User: The target is the HicB-like antitoxin of toxin-antitoxin system domain-containing protein.

Target sequence: MEFTAVYIEVPEGFIAFVEELPGVNTQGETLQEARENLQEATAMVLEANRELAEQSLAGKTVVKEQFVPVP

Starting nanobody, numbered sequentially: QVQLQQSGGGLVQAGGSLRLSCAASGRISSIYIMGWFRQAPGKEREFVGGIVWEISVTTYADSVRGRFTISRDDAKATVYLQMNSLKPEDTAVYYCATLQRIEFPGIPVLRIIWGQGTQVTVSS

Reply: All structures and binding outcomes here are computed predictions, with no experiment behind them.

User: The binder's Thr58, in CDR2, only grazes target Glu51. Would T58F be predicted to mature affinity?

Reply: No, predicted affinity stays flat. Phe58 also just brushes Glu51, so the ring probably finds little to grip.

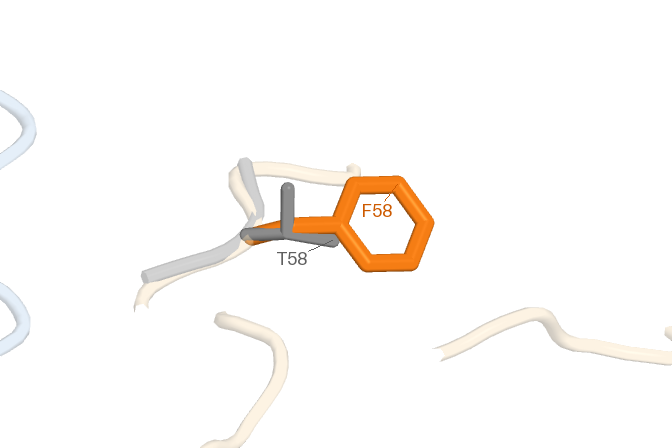
T58F, with no target residue near enough to draw; close-ups show old side chains gray, new ones orange and target residues blue. Dashes in these pictures mark polar contacts in a single prediction; some don't hold up in repeat predictions, and the text doesn't count them.

User: In CDR3, Ile102 skims target Gln27, while Phe104 rests against target Val10, Glu12, Ile15 and Gln27. Does I102M with F104L gain or lose affinity?

Reply: It loses predicted affinity, and the complex cannot be modelled reliably. Leucine may cover that patch less well, but either edit could be responsible.

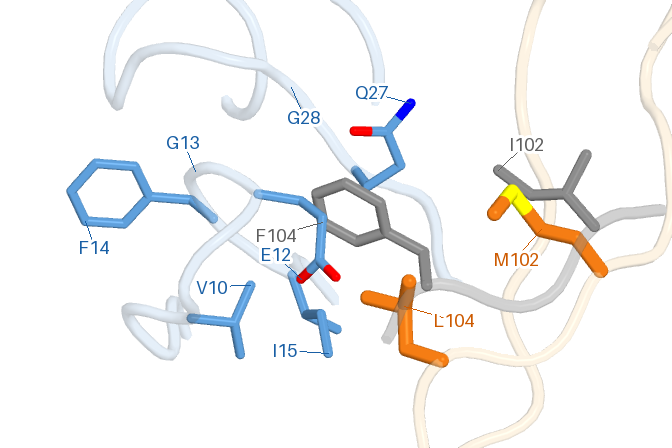
I102M and F104L near target Val10, Glu12, Ile15 and Gln27.

User: Next, F104I changes that same ring, and L110Y replaces a CDR3 leucine that touches target Asn25 and forms backbone hydrogen bonds to Asn25 and Thr26. Enhancing, neutral or detrimental?

Reply: Strongly detrimental in the prediction, with no trustworthy pose. Tyrosine might disturb the backbone pairing, or isoleucine might fit poorly; this round cannot separate them.

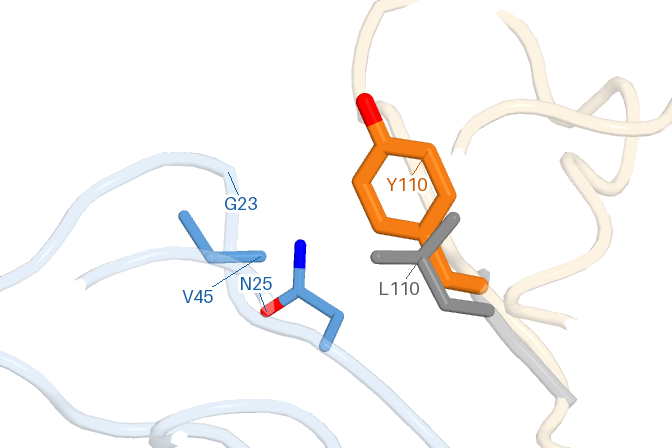
L110Y near target Gly23, Asn25 and Val45.

User: How does T58P with F104W, changing the light Glu51 contact and the ring beside target Ile15, compare with the incumbent?

Reply: Predicted affinity matches closely, so the starting design stays. Trp104 keeps the phenylalanine's partners and Pro58 remains peripheral. Binder Ile33 and Thr59 reach target Ala48, and binder Val109 reaches target Ile15, without net benefit. The patch apparently accommodates a larger ring.

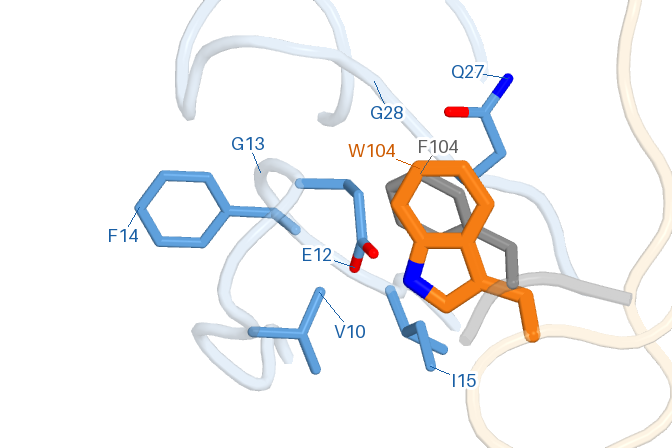
F104W against target Val10, Glu12, Ile15 and Gln27.

User: Classify F104Y, on that same target patch, as affinity-enhancing, affinity-reducing or neutral.

Reply: Predicted to be affinity-reducing, with the binding pose uncertain. Since tryptophan fits, size alone seems an unlikely cause; the hydroxyl may be poorly placed near the target's nonpolar Val10 and Ile15.

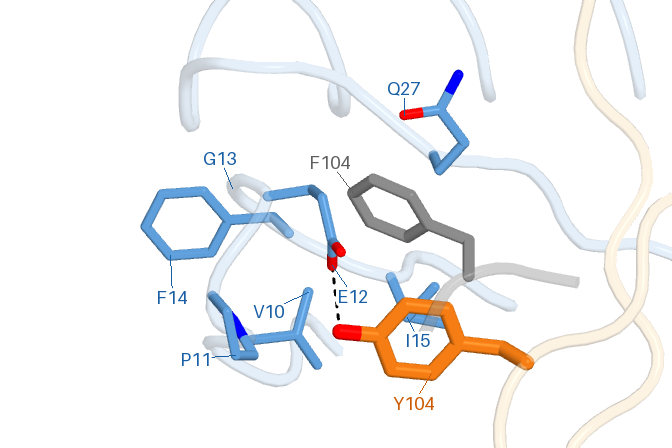
F104Y near target Val10, Glu12, Ile15 and Gln27.

User: CDR3's Ile112 lies against Asn37 and Glu40 on the target's helix. Would I112L mature affinity?

Reply: Yes, predicted affinity improves, and this becomes the incumbent. Leu112 keeps both partners, and binder Val109 gains target Ile15. Moving the branch away from the backbone may let the loop settle more snugly.

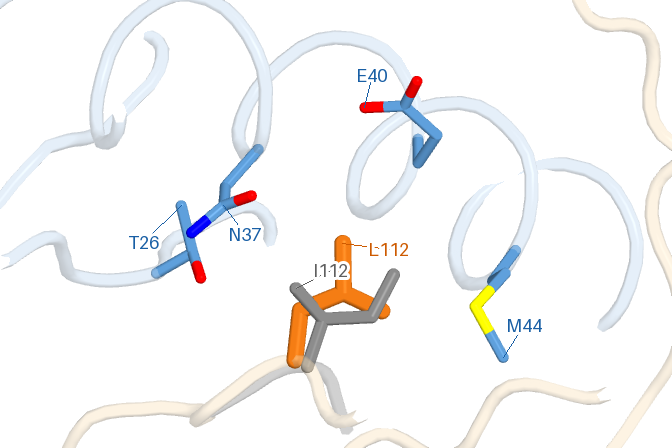
I112L among target Thr26, Asn37, Glu40 and Met44.

User: Does T58R, at the threonine grazing target Glu51, gain or lose affinity against this incumbent?

Reply: Neither, by prediction. Arg58 forms no salt bridge with Glu51, probably because it points away. Binder Val109 slips off target Gln27 without evident cost.

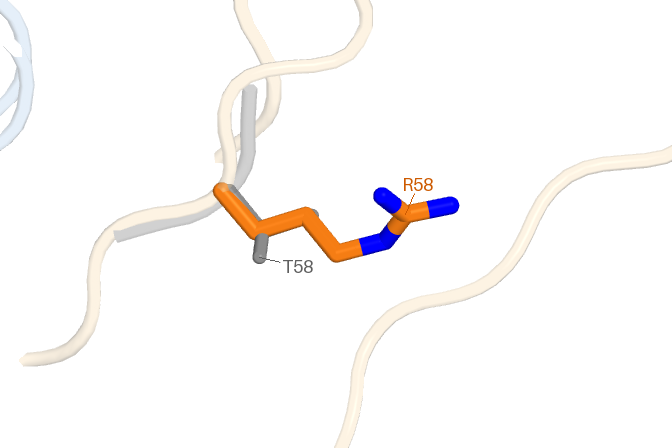
T58R, with no target residue close enough to show.

User: Ala97, at CDR3's base, contacts target Met44, and Phe104 still covers the patch around target Val10. Is A97T with F104L enhancing, neutral or detrimental?

Reply: Neutral in the model. Thr97 only skims Met44, and Leu104 keeps just Glu12 and Ile15, while binder Ile33 and Val52 gain target Ala48, perhaps compensating. Leucine can therefore serve at 104, at least in this combination.

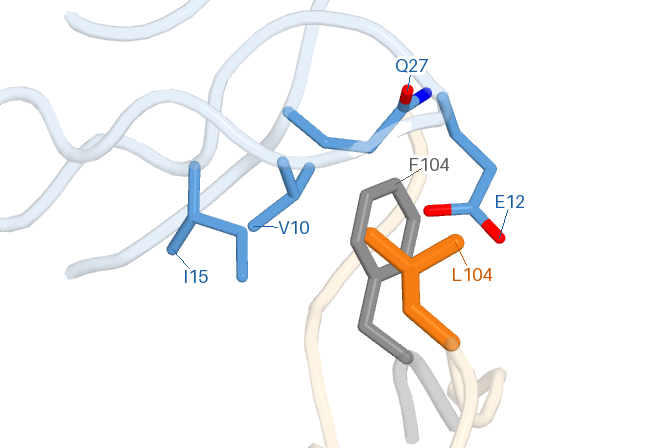
F104L beside target Val10, Glu12, Ile15 and Gln27.

User: CDR3's Arg111 leans on target Gln27. How does R111H compare with the incumbent?

Reply: Its predicted affinity falls short, although His111 hydrogen-bonds to Gln27 and binder Pro105 gains contact with target Glu12. The contacts don't explain this, though arginine's charge may suit such an acidic target.

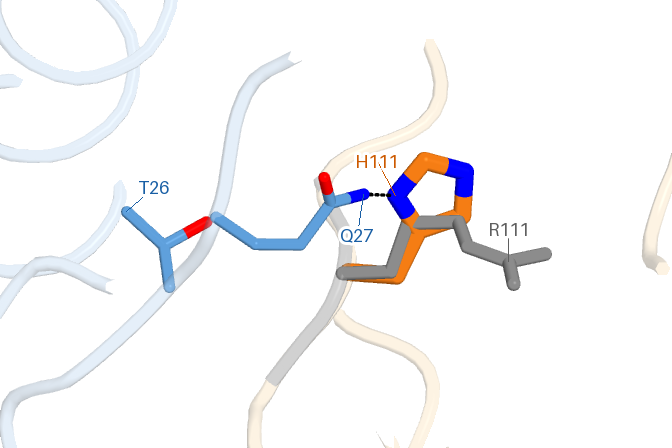
R111H beside target Thr26 and Gln27.

User: CDR3's Val109 sits against target Ile15, Thr26 and Gln27. How would you classify V109G?

Reply: Sharply affinity-reducing in the prediction, with no dependable pose. Glycine removes the nonpolar side chain and probably loosens the backbone next to binder Leu110's hydrogen bonds.

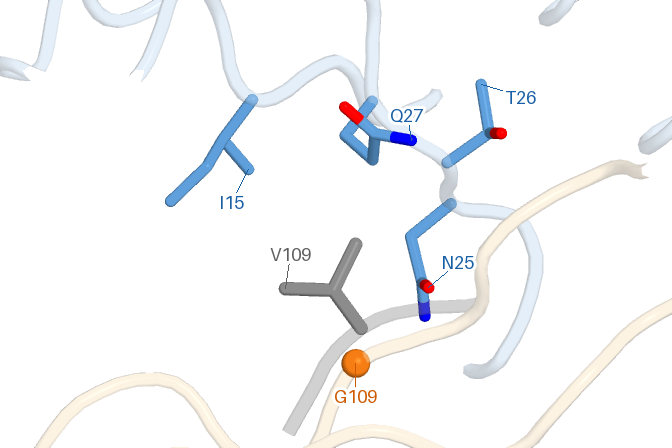
V109G laid onto the incumbent's pose, near target Ile15, Asn25, Thr26 and Gln27.

User: Would V109Q, replacing that valine against the same target strands, mature affinity?

Reply: No, it severely erodes predicted affinity, and the pose is again unresolved. With both glycine and a longer polar residue faring badly, the site seems to favor a compact hydrophobic side chain.

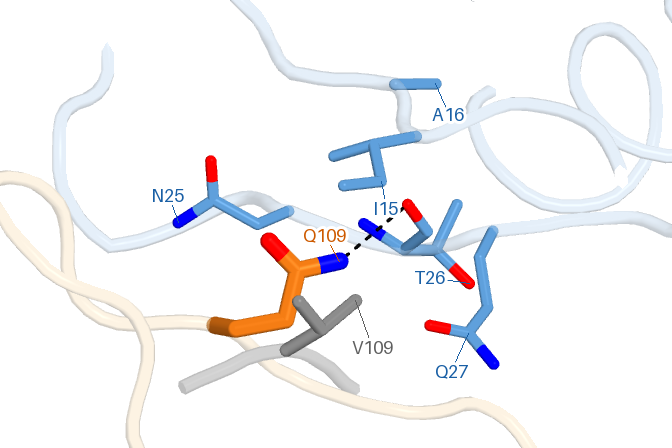
V109Q near target Ile15, Asn25, Thr26 and Gln27.

User: CDR3's Pro108 brushes target Asn25, and Phe104 covers target Val10 and Ile15. Does F104S with P108D gain or lose affinity?

Reply: It loses heavily in the prediction, with no reliable placement. Serine gives up nonpolar surface, while aspartate removes proline's rigidity and adds negative charge. Either could account for it.

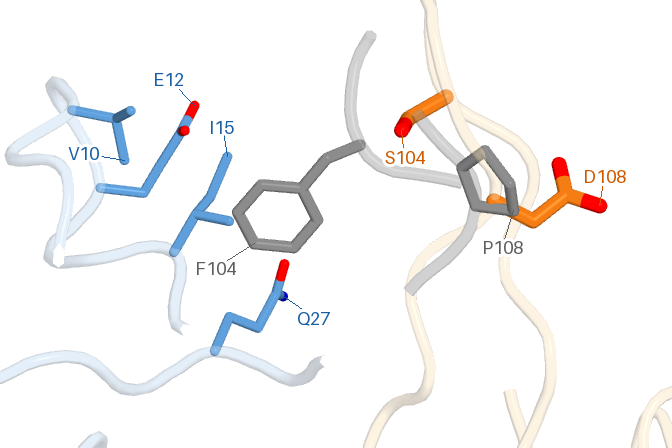
F104S and P108D, with target Val10, Glu12, Ile15 and Gln27.

User: CDR3's Pro105 makes slight contact with target Glu12. Is P105A enhancing, neutral or detrimental?

Reply: Predicted to be enhancing, so it joins I112L in the incumbent. Ala105 meets target Val10 and binder Phe104 reaches target Gly13, though binder Val109 loses target Ile15. A freer backbone may seat the neighboring ring better.

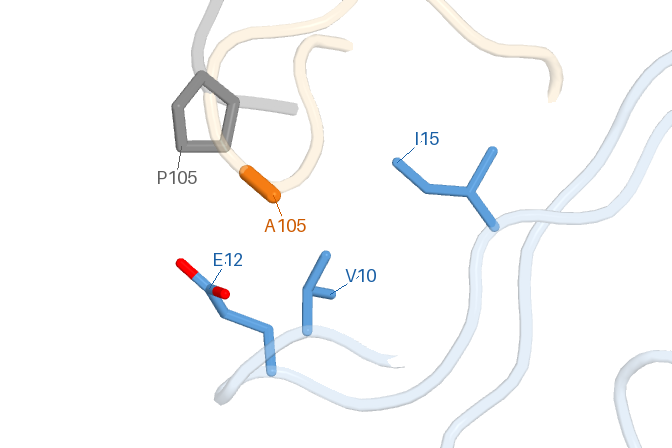
P105A near target Val10, Glu12 and Ile15.

User: How does T58P with A105P compare, given that Thr58 grazes target Glu51 and Ala105 touches target Val10?

Reply: It falls short in predicted affinity. Both prolines keep those contacts, but binder Phe104 loses target Gly13. Binder Ile33, Ile55 and Val109 gain target Ala48, Leu52 and Ile15, respectively. Undoing the previous round's edit is the likely cause.

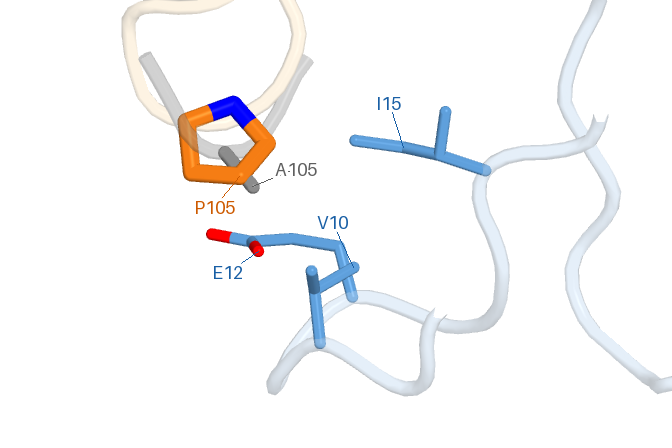
A105P near target Val10, Glu12 and Ile15.

User: Ile33, in CDR1, nestles against target Met44 and Val45. How would you classify I33W?

Reply: Strongly affinity-reducing, as modelled. Trp33 keeps only Met44. In the binder's framework, Phe37 loses target Glu40 and Ala43, and Phe47 loses target Met44. Despite new contacts from binder Ile55 and Val109, the bulky ring seems to pry the framework off the helix.

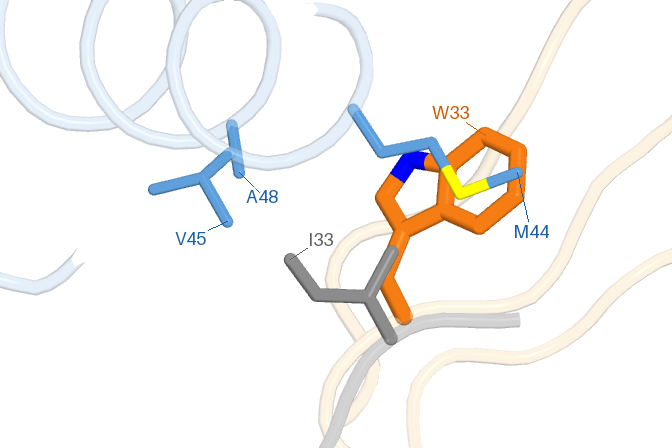
I33W against target Met44, Val45 and Ala48.

User: Would T58P alone, at the fringe contact with target Glu51, mature affinity?

Reply: No, predicted affinity is essentially unchanged. Pro58 stays marginal, though binder Ile33 and Ile55 again gain target Ala48 and Leu52. This points to A105P as the cause of the earlier pair's loss.

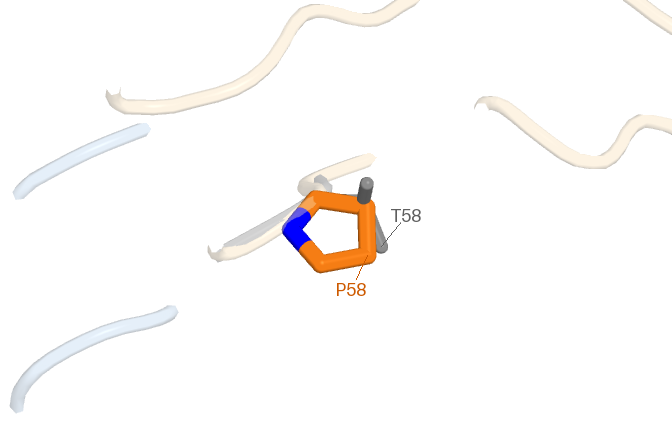
T58P, with no target residue within drawing range.

User: In CDR2, Val57 contacts target Glu51, Leu52 and Gln55. Thr59 touches target Glu47 and Glu51 and hydrogen-bonds to Glu47's backbone. Does V57L with T59L gain or lose affinity?

Reply: It gains predicted affinity and becomes the incumbent. Leu57 keeps the valine's partners, while Leu59 gives up the hydrogen bond and adds target Ala48. Binder Arg65 gains a salt bridge with target Glu47, and binder Ile33 loses target Val45. Fuller nonpolar coverage of the helix probably helps, but neither edit can be credited alone.

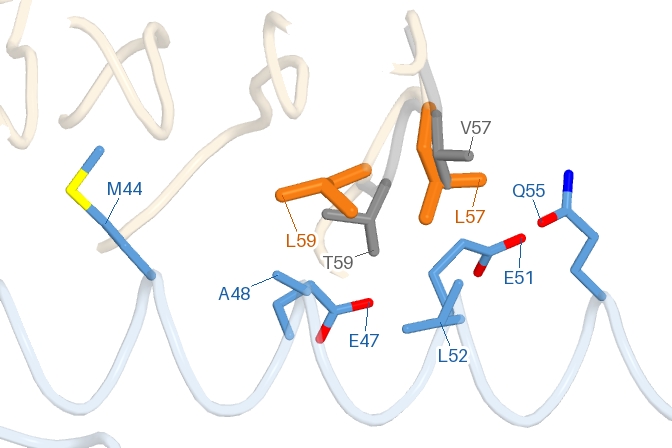
V57L and T59L along target Glu47, Ala48, Glu51, Leu52 and Gln55.

User: Which design is best overall?

Reply: The one carrying V57L, T59L, P105A and I112L, which is predicted to bind far better than the start, with a confidently modelled interface.

Final sequence: QVQLQQSGGGLVQAGGSLRLSCAASGRISSIYIMGWFRQAPGKEREFVGGIVWEISLTLYADSVRGRFTISRDDAKATVYLQMNSLKPEDTAVYYCATLQRIEFAGIPVLRLIWGQGTQVTVSS

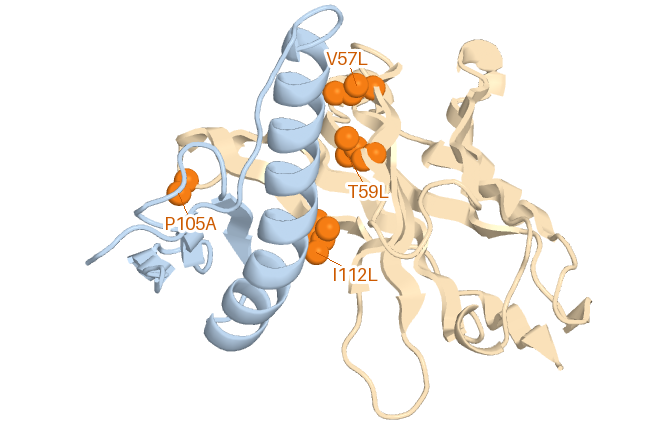
The final complex, target pale blue and binder pale orange, with side chains that differ from the start as orange spheres.

User: What does this target want from a binder?

Reply: The predictions favor nonpolar coverage of two surfaces. On the target's helix, binder Ile33, Phe37, Phe47 and Leu99 surround Met44, with Leu112 and Trp114 near Glu40 and leucines at 57 and 59 farther along. Binder Asp62 and Arg65 add salt bridges to target Arg50 and Glu47.

On the target's strands and adjoining loop, they favor binder Leu110's backbone hydrogen bonds, a compact valine at 109, arginine over histidine at 111, and alanine over proline at 105. Position 104 suits phenylalanine, with tryptophan or leucine tolerated in some combinations. Position 58 accepts varied side chains without benefit. The changes to avoid are tryptophan's bulk at 33, tyrosine at 104, and glycine or glutamine at 109.